# Exploring a minibinder for an HPt domain

The target is an HPt domain-containing protein from Campylobacterota, and the starting design is a 70-residue minibinder that rests against it with helices 1 and 3.

Target sequence: MNNKIDLQTIADELDFDLEDVEMLVEVFLSEANKSLESLKKAVDANNLEDIFKYAHSIKGSASNLTLQEISNTAKKIEDNARKNSVFDYKTTFEILKQLIDNIKI

Starting binder: SDLEDFFDFLVQIIDYLIVEFGVDEELLDLFEEIKEYFEEVDDDDYDNETAQKFLRAILKFRKEKLEENQ

On binder helix 1, Phe9, Ile13 and Tyr16 cover a hydrophobic patch that includes target Met23, Leu24, Val27 and Leu65. On helix 3, Leu55 and Leu59 meet target Phe16, while Arg56, Arg62 and Lys63 pair with acidic target side chains.

The structures and binding effects described here, however plausible, are computed and have not been measured. All swaps are in the binder, and target residues are labelled as such.

## 1. R56K

Arg56 forms a salt bridge with target Asp15, hydrogen-bonds to its backbone and touches target Phe16. Does R56K weaken or strengthen binding?

Result: Neither; predicted binding is steady, and Arg56 stays. Lysine keeps the salt bridge and ring contact but loses the backbone bond, which therefore seems dispensable.

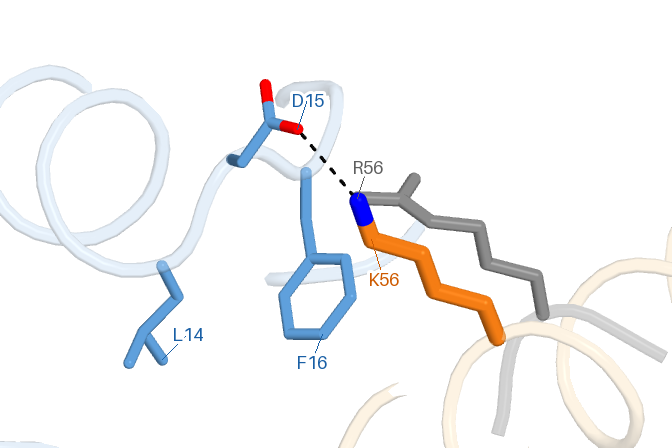
R56K beside target Leu14, Asp15 and Phe16, with the old side chain gray, the new one orange and target residues blue. Dashes in these pictures mark polar contacts in a single prediction; only those that persist from model to model count as bonds in the text.

## 2. Y16H

Tyr16 hydrogen-bonds to target Glu26 and lies against target Val27 and Ser30. Does Y16H bind worse than the best design so far?

Result: No, they are predicted to be comparable, and Tyr16 stays. Histidine retains only target Val27, suggesting the other contacts add little.

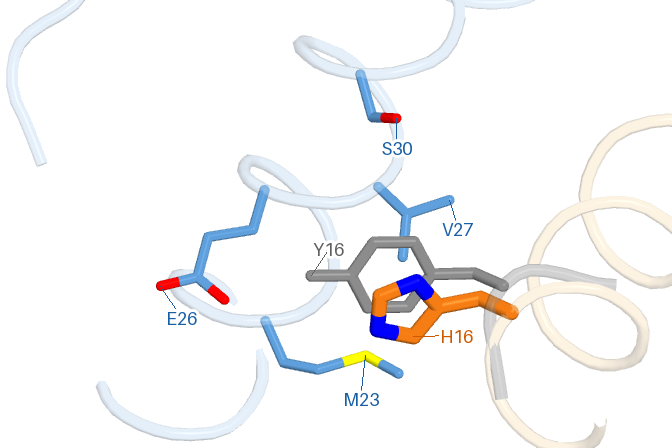
Y16H with target Met23, Glu26, Val27 and Ser30.

## 3. L59Y

Leu59 sits against target Phe16 and Asp20. Is the L59Y mutant worth pursuing?

Result: No, predicted binding is far worse. The complex cannot be modelled reliably, so contacts offer no explanation. Burying tyrosine's polar hydroxyl may be costly.

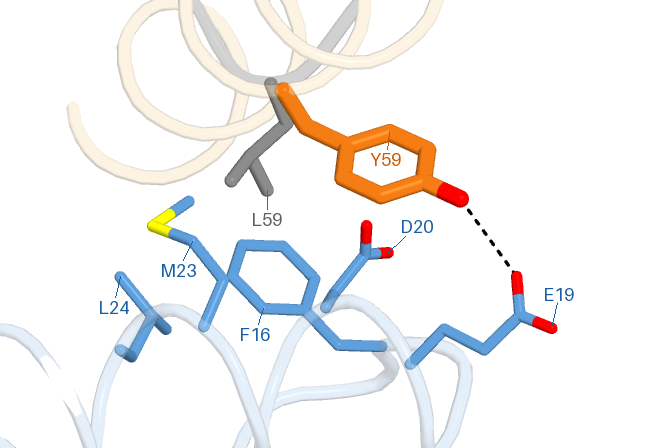
L59Y with target Phe16, Asp20, Met23 and Leu24.

## 4. F6M

Phe6, in helix 1, has no lasting contact with the target. Does F6M weaken or strengthen binding?

Result: It strengthens predicted binding and is carried forward. Methionine only grazes target Asn64, while binder Asp5 gains contact with target Gly60. A flexible side chain may let the helix settle better.

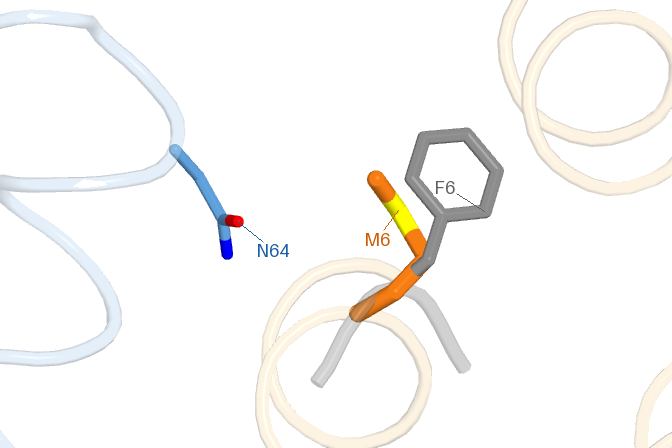
F6M near target Asn64.

## 5. F9S

Phe9 nestles among target Leu24, Asn64 and Leu65. Does F9S bind worse than the best design so far?

Result: Yes, it is predicted to be worse. Serine merely brushes target Asn64 and is probably too small and polar to cover the leucines.

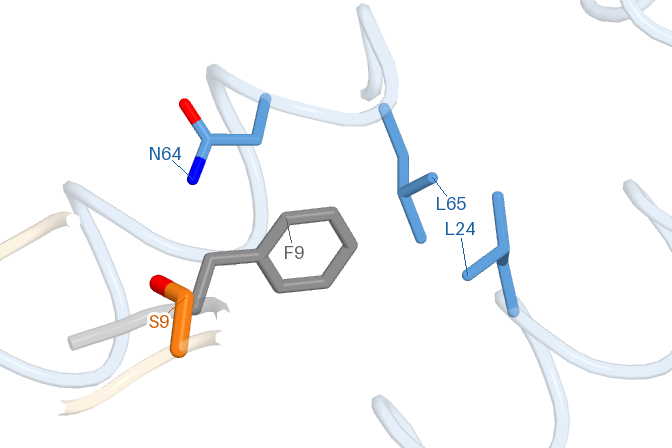
F9S with target Leu24, Asn64 and Leu65.

## 6. R56Y

Arg56 holds the target loop at Asp15 and Phe16. Is R56Y worth pursuing?

Result: No, modelled binding is worse. Tyrosine keeps the backbone bond and ring contact but loses the salt bridge. Since lysine is tolerated, positive charge appears to be what matters.

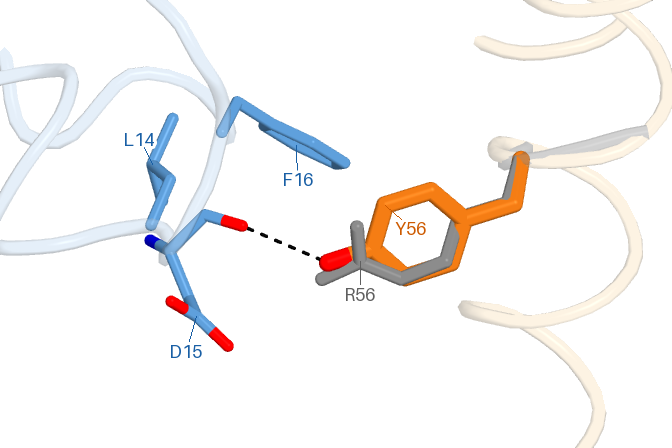
R56Y beside target Leu14, Asp15 and Phe16.

## 7. L59N

Leu59 now touches target Phe16, Asp20 and Leu24. Does L59N weaken or strengthen binding?

Result: It weakens predicted binding. The binder shifts, and asparagine hydrogen-bonds to target Asp20 and the backbone of target Glu19 while touching target Met23. These bonds apparently cannot repay the lost hydrophobic contact.

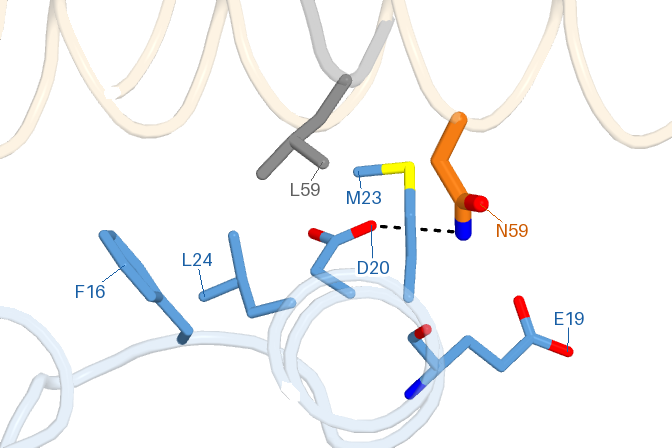
L59N with target Phe16, Glu19, Asp20, Met23 and Leu24.

## 8. L55F

Leu55 rests on target Phe16 and Leu24. Does L55F bind worse than the best design so far?

Result: Yes, computed binding is worse. Phenylalanine keeps the same partners, and binder Tyr16 gains packing against target Glu26, so the contacts do not explain the decline.

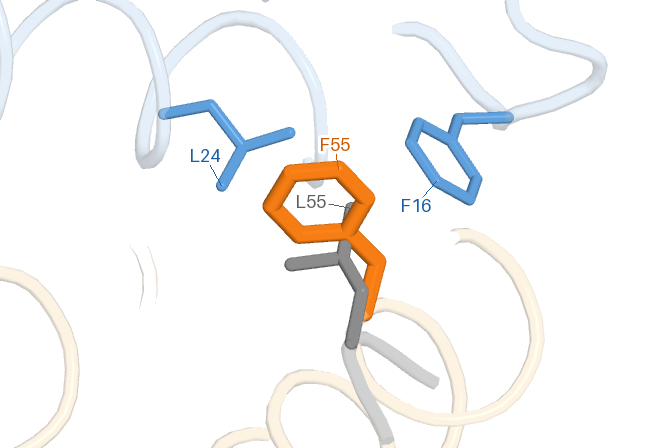
L55F with target Phe16 and Leu24.

## 9. R62E

Arg62 currently leans on target Met23. Is R62E worth pursuing?

Result: No, it is expected to bind worse. Glutamate still reaches target Met23 but brings negative charge near target Asp20, probably causing repulsion. Binder Phe9 also loses target Leu24.

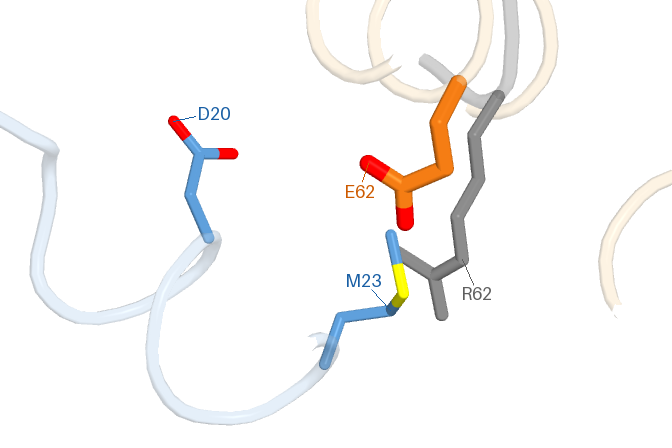
R62E beside target Asp20 and Met23.

## 10. L59F

Leu59 lies among target Phe16, Asp20 and Leu24. Does L59F weaken or strengthen binding?

Result: It strengthens predicted binding and joins F6M. Phenylalanine keeps those partners and adds target Met23, which binder Ile13 releases, while binder Gln52 gains target Phe16. The ring likely fills this hydrophobic space better, without the polar group of tyrosine or asparagine.

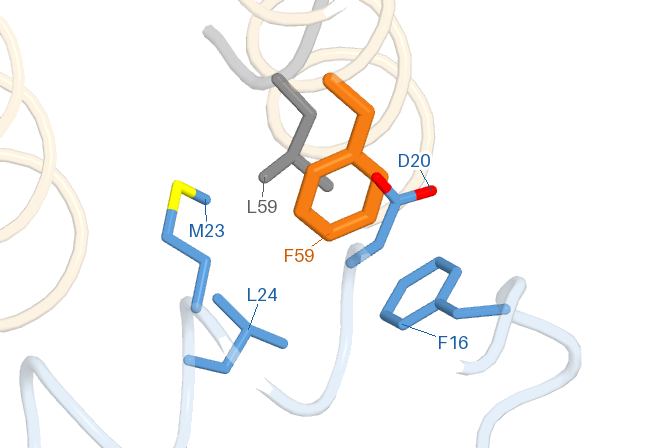
L59F with target Phe16, Asp20, Met23 and Leu24.

## 11. Q52Y

Gln52, in helix 3, now touches target Phe16. Does Q52Y bind worse than the best design so far?

Result: No, predicted binding is comparable, and Gln52 stays. Tyrosine meets the same residue, so an aromatic ring seems to add little here.

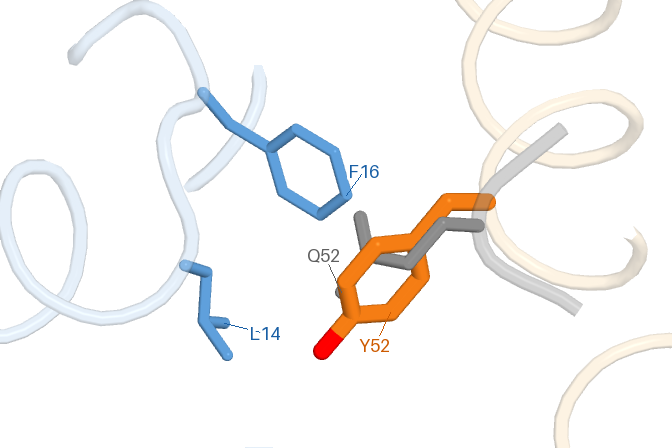
Q52Y near target Leu14 and Phe16.

## 12. N48Q

Asn48, in helix 3, makes no consistent target contact. Is N48Q worth pursuing?

Result: Not for binding, which is predicted to be about the same, so Asn48 stays. The longer amide also finds no regular partner.

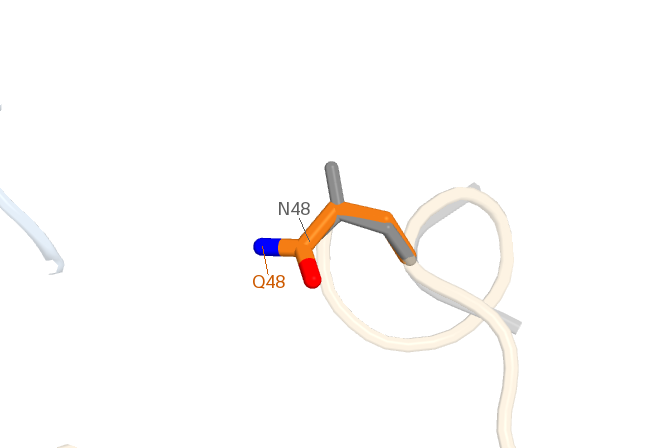
N48Q, with no target residue close enough to draw.

## 13. L3K

Leu3, early in helix 1, does not reliably reach the target. Does L3K weaken or strengthen binding?

Result: It strengthens modelled binding and is kept alongside F6M/L59F. Lysine stays clear of the target too, so contacts do not explain the gain. Long-range attraction to the acidic target is one possibility.

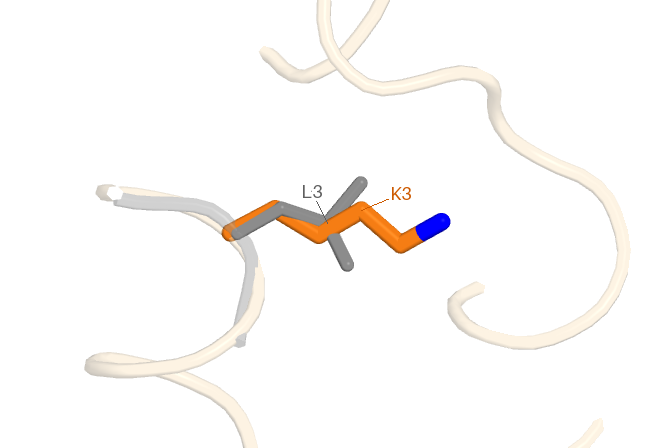
L3K, with no target residue close enough to draw.

## 14. R62Y

Arg62 now forms a salt bridge with target Glu19 and touches target Met23. Does R62Y bind worse than the best design so far?

Result: Yes, it is predicted to be far worse. Tyrosine keeps only target Met23, while binder Phe9 loses target Val27 and binder Gln52 loses target Phe16. Lost charge and an awkward ring may both contribute.

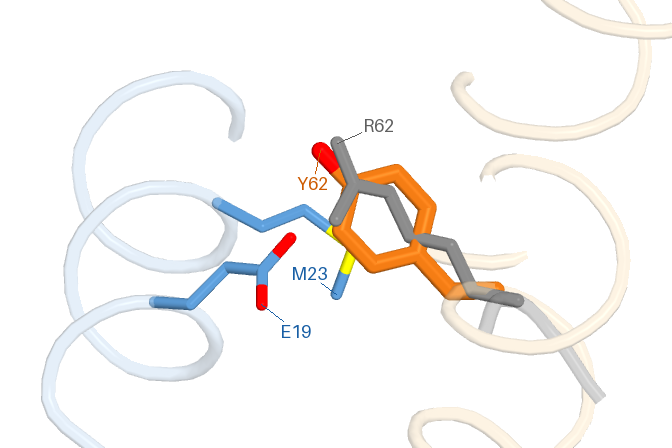
R62Y beside target Glu19 and Met23.

## 15. I13M

Ile13 fits against target Leu24 and Val27. Is the I13M mutant worth pursuing?

Result: No, computed binding is far worse. Methionine adds target Met23, but binder Phe9 loses target Asn64 and binder Arg62 loses its salt bridge. The longer chain may disturb the surrounding fit.

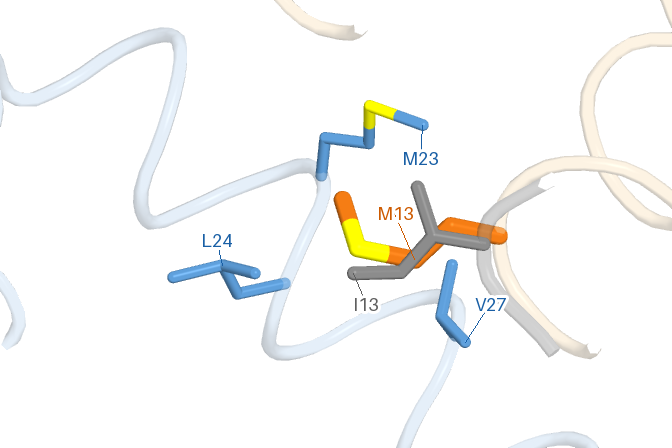
I13M with target Met23, Leu24 and Val27.

## 16. A57P

Ala57, within helix 3, has no persistent target contact. Does A57P weaken or strengthen binding?

Result: It weakens predicted binding. Proline gains no partner, and binder Phe9 loses target Val27. Lacking a backbone NH, proline probably distorts this binding helix.

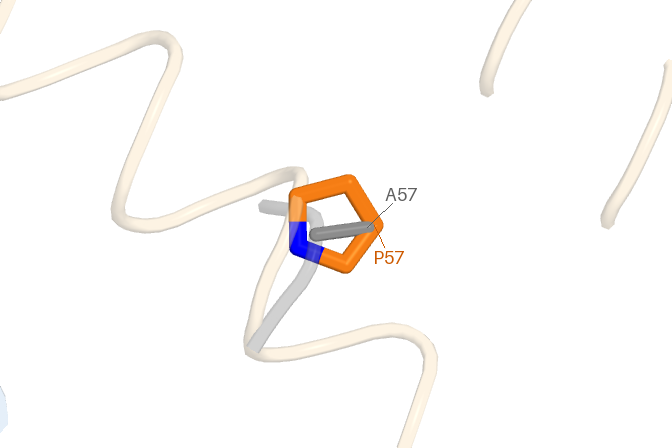
A57P, with no target residue close enough to draw.

## 17. F9Q

Phe9 now covers target Leu24, Val27, Asn64 and Leu65. Does F9Q bind worse than the best design so far?

Result: Yes, predicted binding is far worse. Glutamine hydrogen-bonds to target Asn64 but gives up the hydrophobic partners, and binder Asp5 loses target Gly60 and Asn64. As with serine, a polar group seems a poor substitute for the ring.

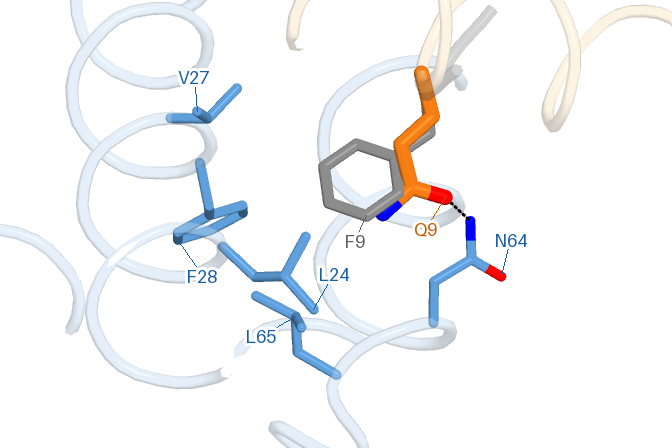
F9Q with target Leu24, Val27, Phe28, Asn64 and Leu65.

## 18. L17V

Leu17, in helix 1, only skims target Met23. Is L17V worth pursuing?

Result: No, it is expected to bind far worse. Valine skims the same residue, and binder Asp5 loses its backbone hydrogen bond to target Asn64. That hardly explains so large a drop; valine may support the helix or the binder's core less well.

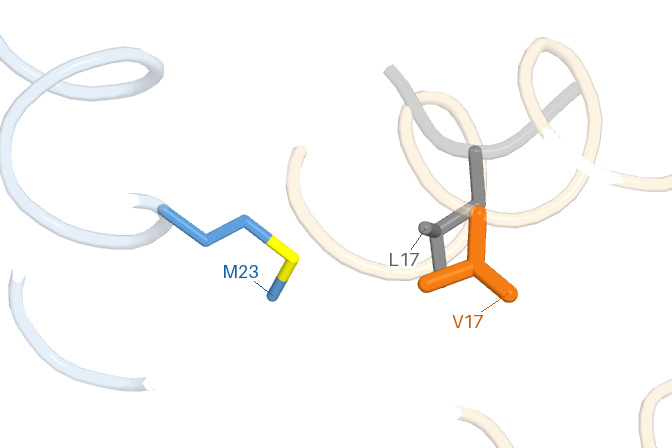
L17V near target Met23.

## 19. R62Q

Arg62 pairs with target Glu19 and lies along target Met23. Does R62Q weaken or strengthen binding?

Result: It weakens predicted binding. Glutamine keeps target Met23 but cannot form the salt bridge. Together with the glutamate and tyrosine mutants, this suggests a preference for positive charge.

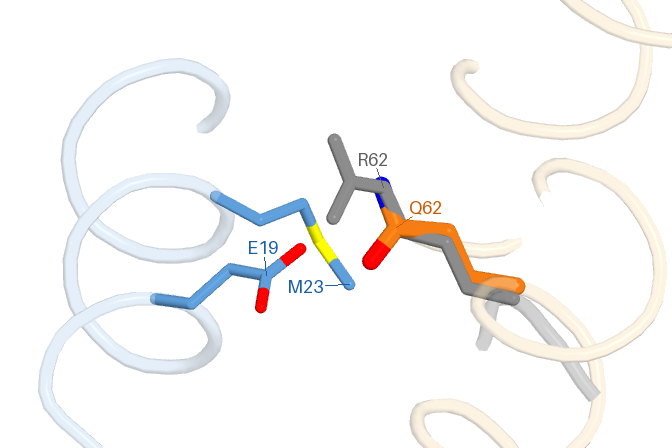
R62Q beside target Glu19 and Met23.

## What does this target want from a binder?

The best design overall is L3K/F6M/L59F, with a confidently modelled interface and far better predicted binding than the start.

Final binder: SDKEDMFDFLVQIIDYLIVEFGVDEELLDLFEEIKEYFEEVDDDDYDNETAQKFLRAIFKFRKEKLEENQ

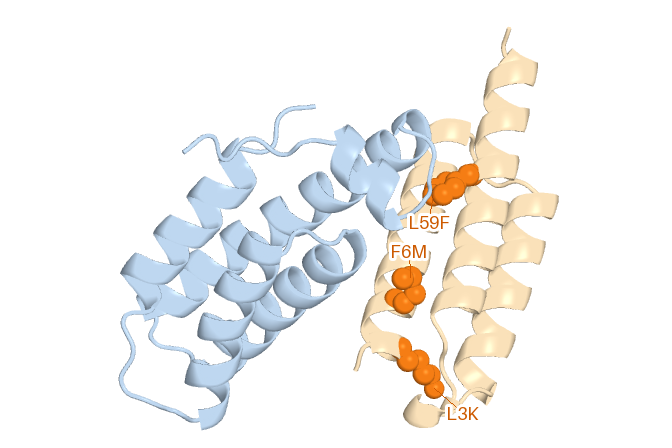
The final complex, with the target pale blue, the binder pale orange and the L3K/F6M/L59F side chains as orange spheres.

The predictions favor a hydrophobic centre, with binder Phe9 over target Leu24, Val27 and Leu65, and binder Phe59 against target Phe16, Met23 and Leu24. Shape appears to matter around it, since Ile13, Leu17 and Leu55 each outperform the hydrophobic alternative tried.

Along the acidic edge, they favor positive charge at binder positions 56 and 62, facing target Asp15 and Glu19. Binder Lys63 pairs with target Asp17 and Asp20, though no swap tests it. Lys3 and Met6 help with little or no direct contact, while positions 16, 48 and 52 tolerate the swaps tried.

The predictions argue against polar side chains at binder positions 9 and 59, including tyrosine at 59, against removing the positive charge at 56 or 62, and against proline within helix 3.